Side-chain requirements of a nanobody against a CdiI domain protein

A loop tyrosine, set among acidic residues and leucines, marks the site studied here on a CdiI C-terminal domain-containing protein from Enterobacterales. The binder is a nanobody of 115 residues. All structures and changes in binding described here are computed predictions, and none is measured.

Target: MDNLLLSWSTLQNGGSEKYPSWERVNNLLHSLKINSGCVTIDYLDNEGYLLSELQVRMDNGIYLVTMLDENDEIFTFWDPTQSNDKIDILGDYWPARQLTKDFDFVVKVFKEFFDTGNVSKELLN

Starting nanobody: QLQLVESGGGLVQAGGSMRLSCAASRNIVRYTMGWHRQAPGKQRELVAKIFRRKTDYADSVKGRFTISRDNTKNTVYLQMNSLKVEDTAVYYCAARGRLTGAEYWGQGTQVTVSS

Co-folded model of the target and the binder:
């Protein structure tokens, strides 16, 4: 069984949960559609150290999806057709080209990460 | 929303040892955890940090201090050996999110090293 830690934070509540089901992760993602906040999956080794992490932050219908891999490399969504103008996501400014409004994309990325601990470079780079 | 509470400070004689603890209110696996200190009239300085299994230390404490973490207890430690009067300071626990850049700080614990 993969050693996963699910974490979430909104203005209303927050928490963490070991060994989450996909259904649990998916439910939190859906709540994020209307509640600004953050959902994170951490893959852990058998001593509880971080192997890789996938996180989404949502603010005003805009999603920032980031992955930290086992080599300390950070990956994001990338859309070169968007501007480099910075947008505030939960207090941090990010270029619009790293942001998406596509919730279905967020779910796809989270499902792939949930299943494998990684995400293809076609989705995040 | 992440709360950090330091403990273990106090008075110790030069050459002695002391262990500081930092209890976190939530899981810390994703954070770079660190200890900082501030002596009277001086700026706060990094003492030690740990991310995953990688540690880094200020030159002034290298070889004398050891940072460690217990992710199952959401706790970070600073073992301080061969203490010197110049180690006297308020010691702060800090957490920094690697992806978010968010910072969280404890209230500090006083360490006083007497000669």
């Amino acid at each position: 069984m993969d050693n996963l830690l699910l974490s979430w934070s909104t203005l209303q509540n927050g928490g963490s949960e070991k060994y989450p089901s996909w259904e649990r992760v998916n439910n939190l993602l859906h709540s994020l559609k209307i509640n600004s906040g953050c959902v994170t999956i951490d893959y852990l080794d058998n001593e509880g150290y971080l192997l890789s992490e996938l996180q989404v932050r949502m603010d005003n219908g805009i999603y920032l999806v980031t992955m930290l891999d086992e080599n300390d490399e950070i990956f994001t969504f990338w859309d070169p057709t968007q501007s480099n103008d910075k947008i505030d996501i939960l207090g941090d400014y990010w270029p619009a080209r790293q942001l998406t409004k596509d919730f279905d994309f967020v779910v796809k990325v989270f499902k792939e990460f949930f299943d494998t601990g990684n995400v293809s470079k076609e989705l995040l780079n | 929303q992440l709360q950090l509470v330091e403990s273990g400070g106090g008075l110790v004689q030069a050459g002695g040892s002391m262990r500081l603890s930092c209890a976190a209110s939530r899981n810390i696996v994703r954070y770079t955890m660190g200890w900082h200190r501030q002596a009277p009239g001086k700026q706060r300085e990094l003492v030690a940090k740990i991310f995953r299994r990688k540690t880094d230390y200020a030159d002034s404490v290298k070889g004398r201090f050891t940072i460690s973490r217990d992710n199952t207890k959401n706790t970070v430690y600073l073992q301080m050996n061969s203490l010197k009067v110049e180690d006297t300071a308020v010691y702060y626990c800090a957490a920094r999110g690697r992806l978010t850049g968010a910072e969280y700080w404890g209230q500090g614990t006083q360490v006083t090293v007497s000669s």

Numbering runs sequentially along each chain and follows no antibody scheme. The tyrosine, target Tyr49, lies against binder Arg53 and Arg69, while binder Arg30, Arg52 and Arg53 pair with target carboxylates and binder Leu99 rests on the target's strands. Each mutant is compared with the working design, the best sequence up to that point.

The first mutant combines T55P in CDR2 with R96G and T100D in CDR3. Binder Thr55 and Arg96 have no stable target contact, and Thr100 grazes target Gln55, Arg57 and Asp92. Relative to the working design, the combination is predicted to disfavor complex formation. The mutant cannot be placed reliably on the target, so contacts offer no explanation, and the starting sequence stays.

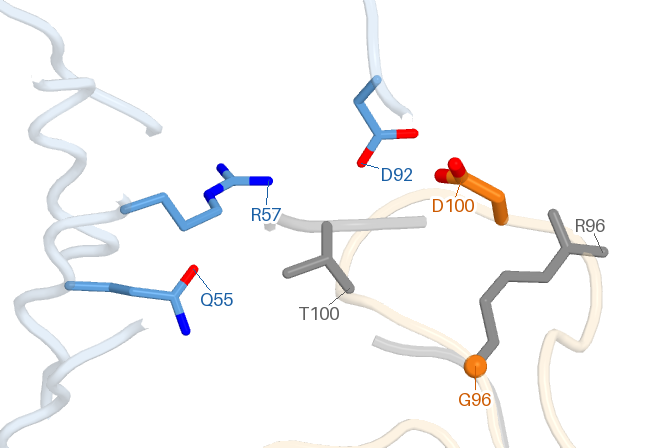
T100D and R96G overlaid on the earlier pose, with old side chains gray, new ones orange, and target Gln55, Arg57 and Asp92 blue. These views use one predicted model apiece and draw its polar contacts as dashes; only those that persist from model to model count as bonds in the text.

D56E lengthens a CDR2 aspartate that has no lasting contact with the target. What this replacement does to predicted binding is essentially nothing. Glu56 keeps the charge and likewise finds no partner, which probably explains the result. It is not adopted.

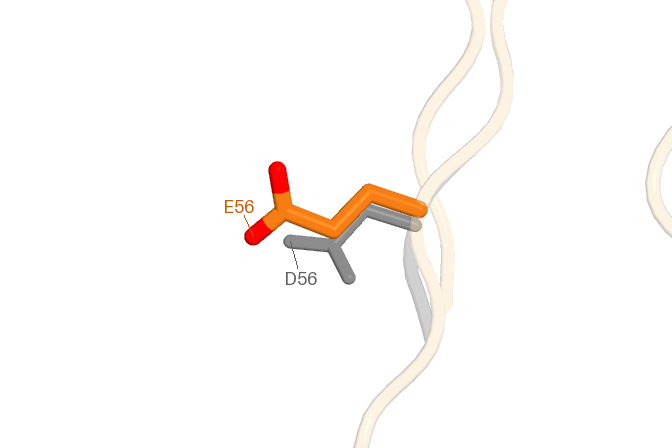
D56E, with no target residue near enough to draw.

N27W, R52L and T100Y come together. Binder Asn27 lies against target Leu5, and Thr100 has only its glancing contacts. Binder Arg52 hydrogen-bonds to the target backbone at Leu50, Leu51, Asp69 and Glu70 and pairs with Asp72. The modelled complex is likely far looser than with the working design, and no dependable arrangement emerges. Leucine cannot reproduce the polar bonds of arginine, a plausible cause, although the new aromatic rings may also contribute.

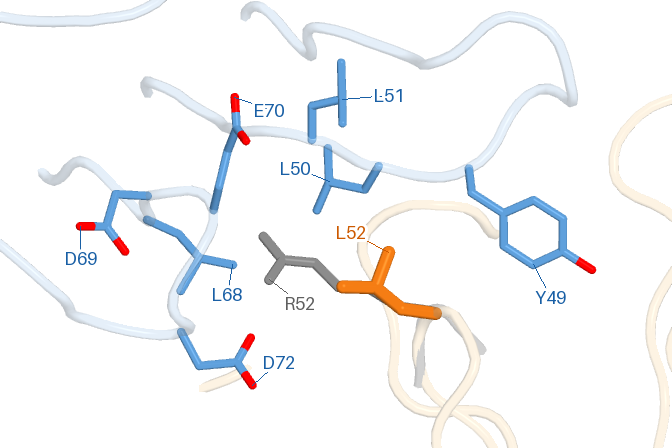
R52L overlaid on the earlier pose, near target Leu50, Leu51, Asp69, Glu70 and Asp72.

R98K changes a CDR3 arginine that rests on target Leu68 and hydrogen-bonds to the backbone of target Asp72. Evaluated for its computed effect on binding, the replacement is favorable, and it enters the working design. Lys98 keeps the Leu68 contact without the hydrogen bond. Elsewhere, binder Phe51 gains contact with target Leu50, and binder Lys54 loses its salt bridge to target Asp72. The slimmer cation may let the neighboring loops settle more comfortably.

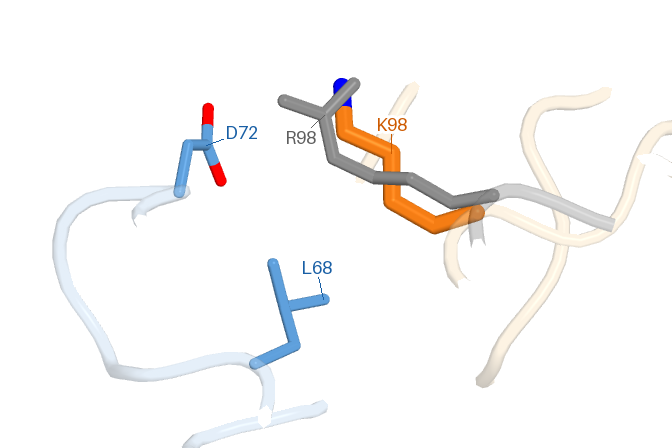
R98K beside target Leu68 and Asp72.

The next mutant carries N27M, R30N and L99W. Binder Asn27 touches target Leu5, Arg30 bonds to target Ser7, Asp42 and Glu53, and Leu99 sits on target Glu53, Thr66, Leu68 and Ile74. Carrying these replacements, the binder is predicted to be severely impaired in binding, and its position becomes uncertain. Lost charge at position 30 or excess bulk at 99 could be responsible, but the effects cannot be separated.

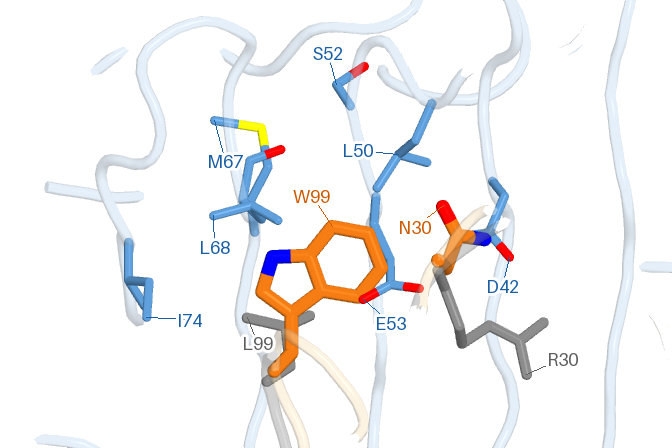
L99W and R30N overlaid on the earlier pose, near target Asp42, Glu53, Leu68 and Ile74.

T55P is now tried alone, at a threonine with no persistent target contact. What it is expected to do to binding is strengthen it, and the working design takes it up alongside Lys98. Pro55 makes no persistent contact either, so the interface does not explain the gain. Proline restricts backbone rotation and may help hold CDR2 in a suitable shape.

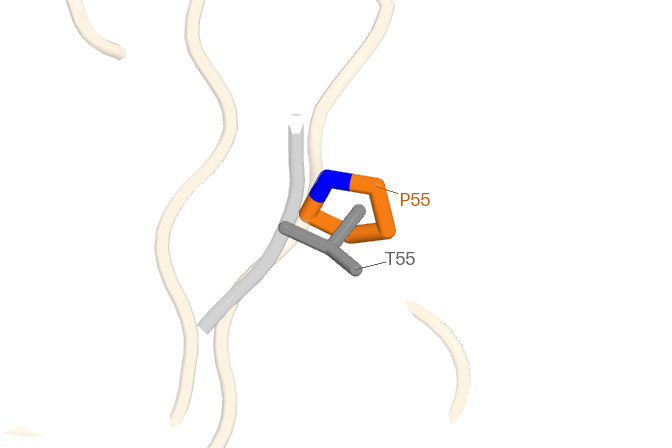
T55P, with no target residue within drawing range.

R53S removes the CDR2 arginine that forms salt bridges with target Asp45 and Glu47 and lies on Tyr49. Relative to the working design, it seems in the model to disfavor complex formation strongly. No trustworthy placement remains. Serine is short and neutral, so it presumably can neither complement the acidic loop nor cover the tyrosine ring.

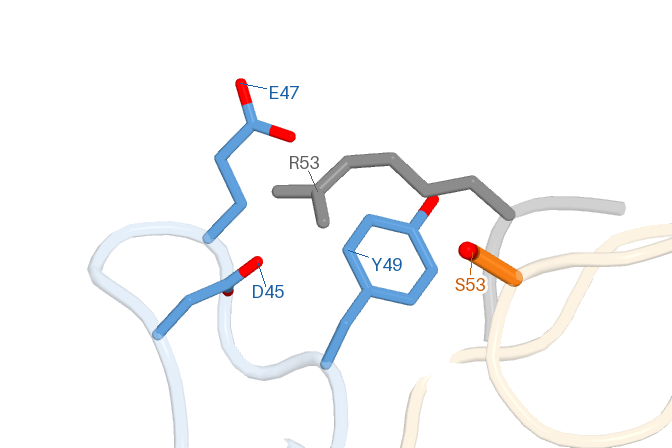
R53S with target Asp45, Glu47 and Tyr49.

D56E returns, now next to binder Pro55, with the aspartate still lacking a target partner. Its computed effect on binding, relative to the working design, is negligible. The glutamate again makes no regular contact, suggesting that the length of this acid matters little, and Asp56 stays.

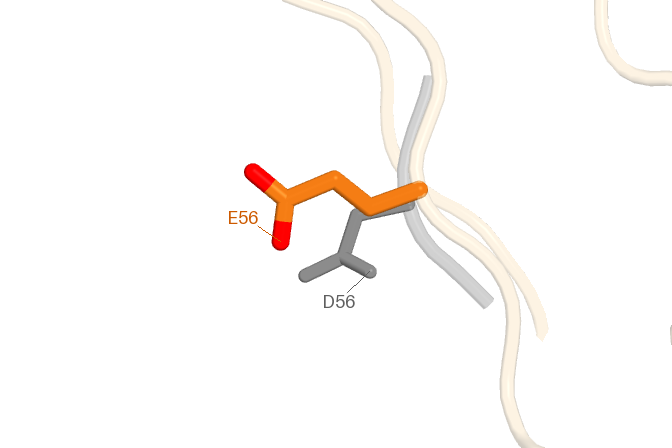
D56E, with no target residue close enough to show.

R96G, by itself, strips the side chain from a CDR3 residue that does not consistently touch the target. The resulting complex is predicted to be much looser, and the mutant is set aside. Gly96 has no stable contact, but binder Arg30 trades its bonds to target Ser7 and Asp42 for one to Gln55, and binder Phe51 leaves target Leu50. The effect is probably indirect, perhaps through a more flexible CDR3.

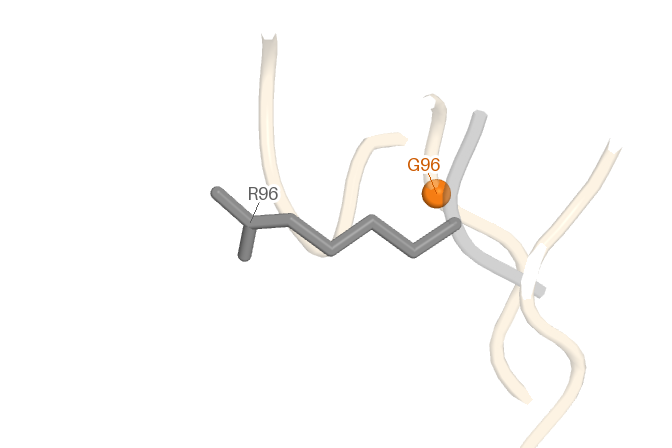
R96G, with no target residue near enough to appear.

Another mutant joins R96G to T100D and A102L. Of the old residues, only Thr100 brushes the target, at Gln55, Arg57 and Asp92. When the set is evaluated for binding, the prediction is favorable, and all three replacements enter the working design. Asp100 lies against target Gln55 and hydrogen-bonds to it, while Gly96 and Leu102 make no lasting contact. A carboxylate is a good acceptor for a glutamine amide, so Asp100 may contribute, though this mutant does not isolate it. Binder Arg30 again loses its bonds to target Ser7 and Asp42, so that loss alone is unlikely to explain the preceding result. Context evidently matters, since the first mutant differs from this one only in having Arg98 and Ala102.

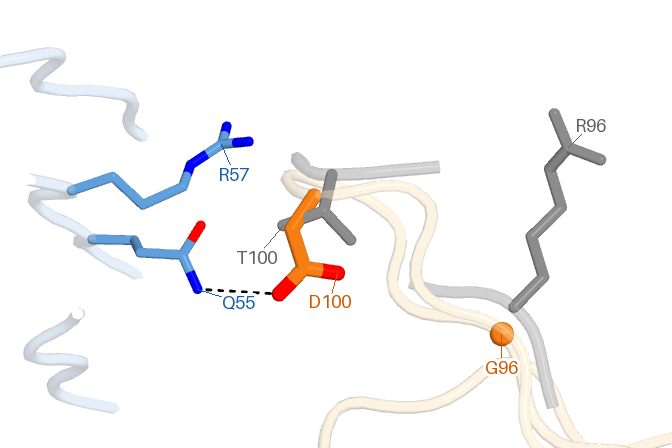
T100D and R96G with target Gln55 and Arg57.

D100E extends the aspartate bonded to target Gln55 by one methylene group. Carrying it, the binder is greatly impaired in modelled binding. Glu100 merely skims target Gln55, Arg57 and Asp92, and binder Leu99 loses target Met67, although binder Arg52 regains a backbone bond at target Glu70. Because the charge is conserved, the position appears to depend on reach and geometry.

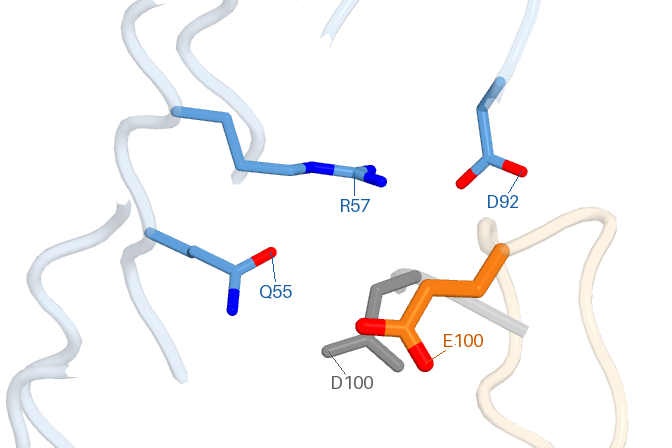
D100E with target Gln55, Arg57 and Asp92.

R52L is tested alone, at the arginine that bonds to the target backbone at Leu50, Leu51 and Asp69, touches Glu70 and pairs with Asp72. What it does to predicted binding is weaken it sharply, leaving no credible bound arrangement. This time the loss belongs to position 52. A guanidinium group can serve several backbone carbonyls and a carboxylate at once, which is probably why a hydrocarbon cannot substitute.

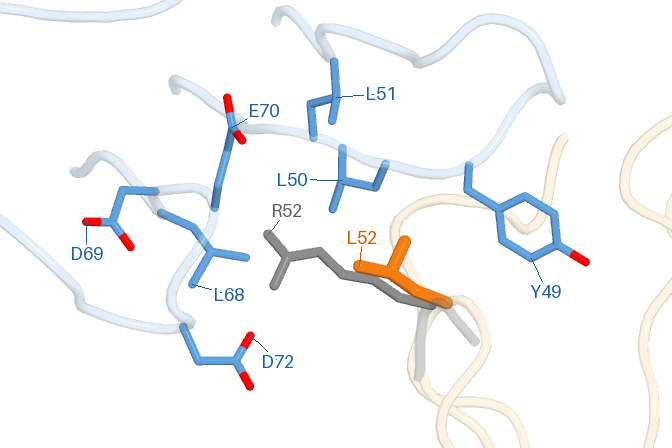
R52L overlaid on the earlier pose, among target Leu50, Leu51, Asp69, Glu70 and Asp72.

L102Y puts a phenol ring in place of a CDR3 leucine with no regular target contact. Relative to the working design, it is computed to disfavor complex formation heavily. Yet Tyr102 adds a hydrogen bond to the backbone of target Leu90, and binder Arg52 adds one at target Glu70. These contacts do not account for the loss, and they show that extra hydrogen bonds need not improve a design.

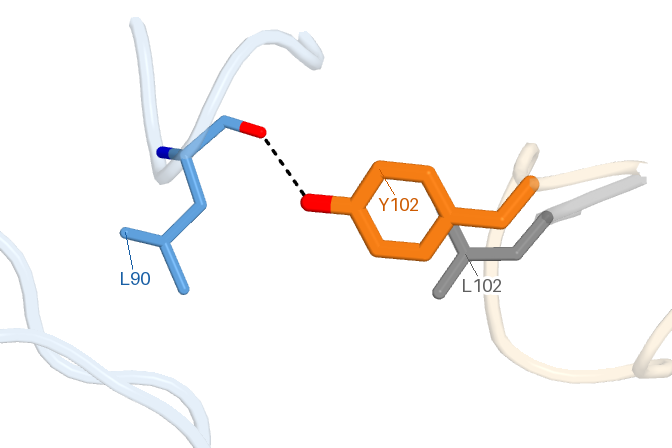
L102Y beside target Leu90.

R26Q, F51L and R52H are made together. Binder Arg26 grazes target Gly14, Gly15 and Ser16, Phe51 rests on target Leu50, and Arg52 holds its backbone bonds and salt bridge. What this mutant is expected to do to binding is reduce it greatly. Its placement is unresolved. Histidine, shorter and mostly neutral, probably cannot do the work of Arg52, though the other replacements may share responsibility.

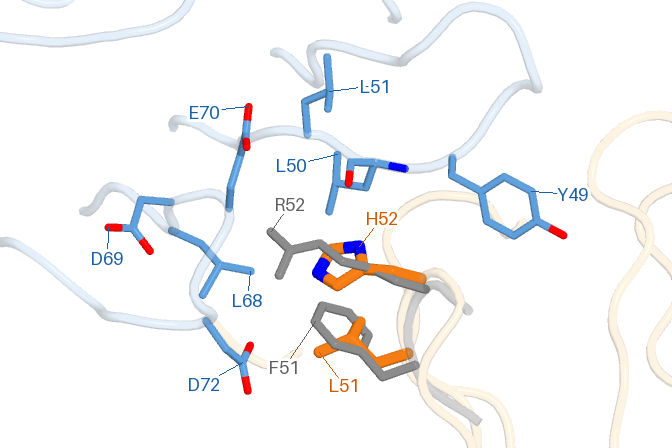
R52H and F51L near target Leu50, Leu51, Asp69, Glu70 and Asp72.

D100T restores the original threonine in place of the aspartate that bonds to target Gln55. The modelled complex is likely much looser than with the working design. Thr100 only brushes target Gln55, Arg57 and Asp92, and binder Leu99 loses target Met67, while binder Arg30 recovers its salt bridge to target Asp42. This reversion isolates the value of Asp100, whose hydrogen bond may also help seat the adjacent leucine.

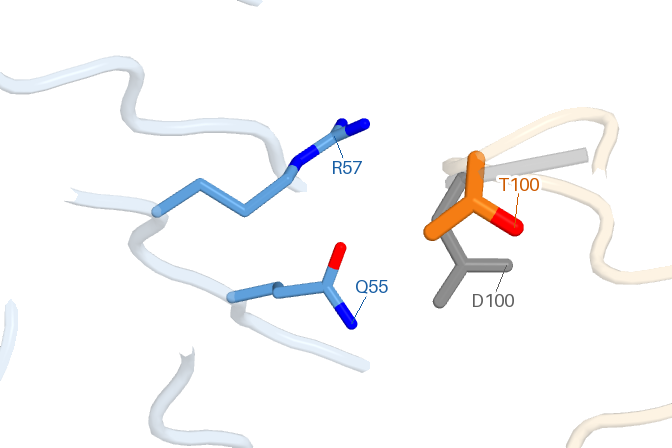
D100T with target Gln55 and Arg57.

A further mutant combines D56E, K98R and D100T. Binder Asp56 has no partner, Lys98 touches target Leu68, and Asp100 engages target Gln55. On evaluation, the predicted effect on binding is strongly unfavorable. Glu56 remains unpaired, and Arg98 and Thr100 make only marginal contact. Binder Leu99 loses target Glu53 and its own backbone bond to target Arg57, suggesting a less well seated CDR3. D100T could suffice for the loss, so the share of K98R is unclear.

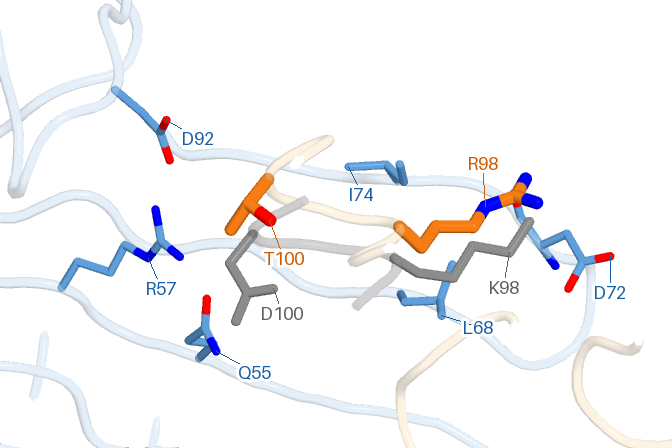
D100T and K98R near target Gln55, Arg57, Leu68 and Asp72.

N27V, L99F and D100L all install nonpolar side chains. Binder Asn27 touches target Leu5, Asp100 bonds to target Gln55, and Leu99 nestles among target Glu53, Gln55, Thr66, Met67, Leu68 and Ile74. So altered, the binder is expected to be markedly impaired in binding. Val27 keeps its contact, but Phe99 lies on target Thr66, Ile74 and Trp94, and Leu100 meets target Asp92. The ring may fit the leucine's place poorly, though losing Asp100 is an equally plausible cause.

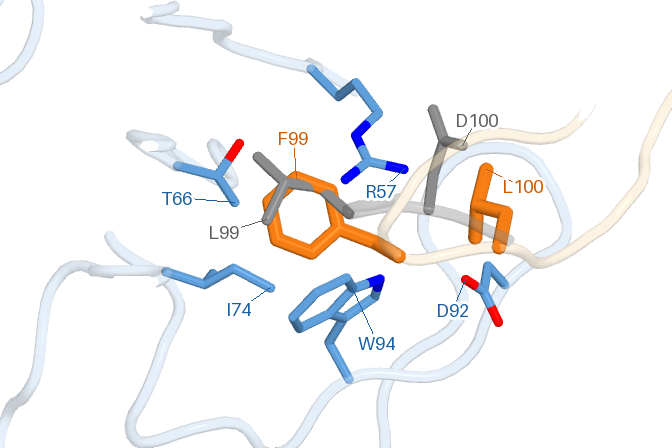
L99F and D100L, with the old binder overlaid on the new pose, near target Thr66, Ile74, Asp92 and Trp94.

V29A and R30H in CDR1 are combined with K98R. Binder Val29 touches target Leu44, Tyr49 and Leu50, Arg30 pairs with target Glu53, and Lys98 rests on target Leu68. What the set does to computed binding is weaken it greatly. Ala29 retains only target Leu44, His30 hydrogen-bonds to target Asp42 and Glu53 without a salt bridge, and Arg98 keeps target Leu68. Binder Asp100 also loses its bond to target Gln55. Reduced nonpolar contact and weaker charge pairing are likely contributors, but no single replacement can be blamed.

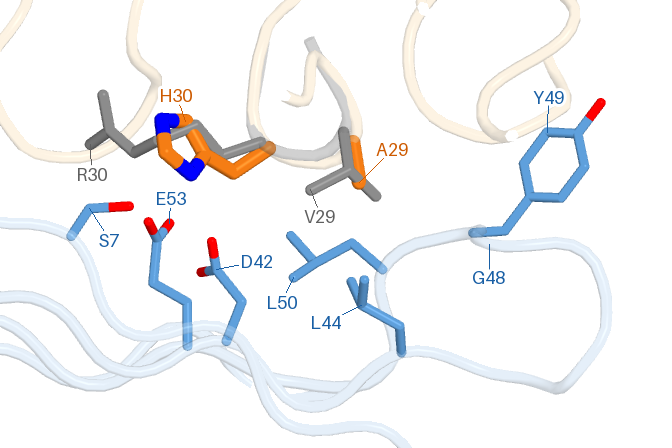
R30H and V29A near target Asp42, Leu44, Tyr49, Leu50 and Glu53.

The best design overall carries T55P, R96G, R98K, T100D and A102L. It is predicted to bind far better than the starting nanobody, and its interface is modelled with confidence.

Final nanobody: QLQLVESGGGLVQAGGSMRLSCAASRNIVRYTMGWHRQAPGKQRELVAKIFRRKPDYADSVKGRFTISRDNTKNTVYLQMNSLKVEDTAVYYCAAGGKLDGLEYWGQGTQVTVSS

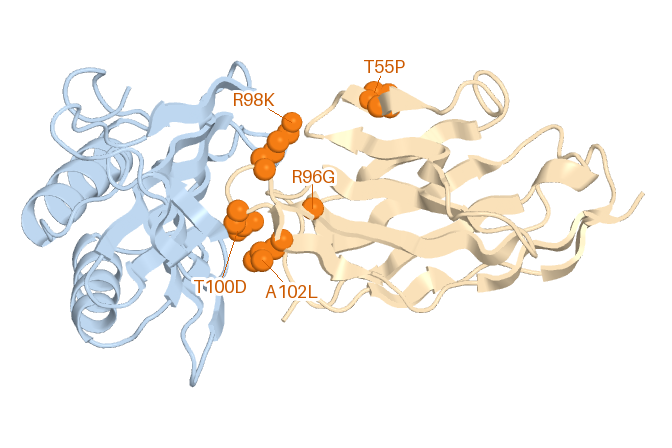
The whole final complex, with the target pale blue, the binder pale orange and the side chains that differ from the start as orange spheres.

The predictions favor a binder that meets this acidic surface with arginines. Binder Arg52 ties target backbone groups to target Asp72, and binder Arg53 spans target Asp45, Glu47 and Tyr49, with single replacements supporting both. Binder Arg30 against target Glu53, and the aliphatic Val29 and Leu99 on the nonpolar patches, also appear worth keeping, although that evidence comes from combined replacements. Position 100 favors aspartate directed at target Gln55, position 98 lysine over arginine, and position 55 proline. Gly96 is supported only in company with Asp100 and Leu102.

The changes to avoid, on the same predictions, are shorter neutral residues at binder positions 52 and 53, glutamate or threonine at 100, tyrosine at 102, glycine at 96 on its own and, less certainly, aromatic rings at 99.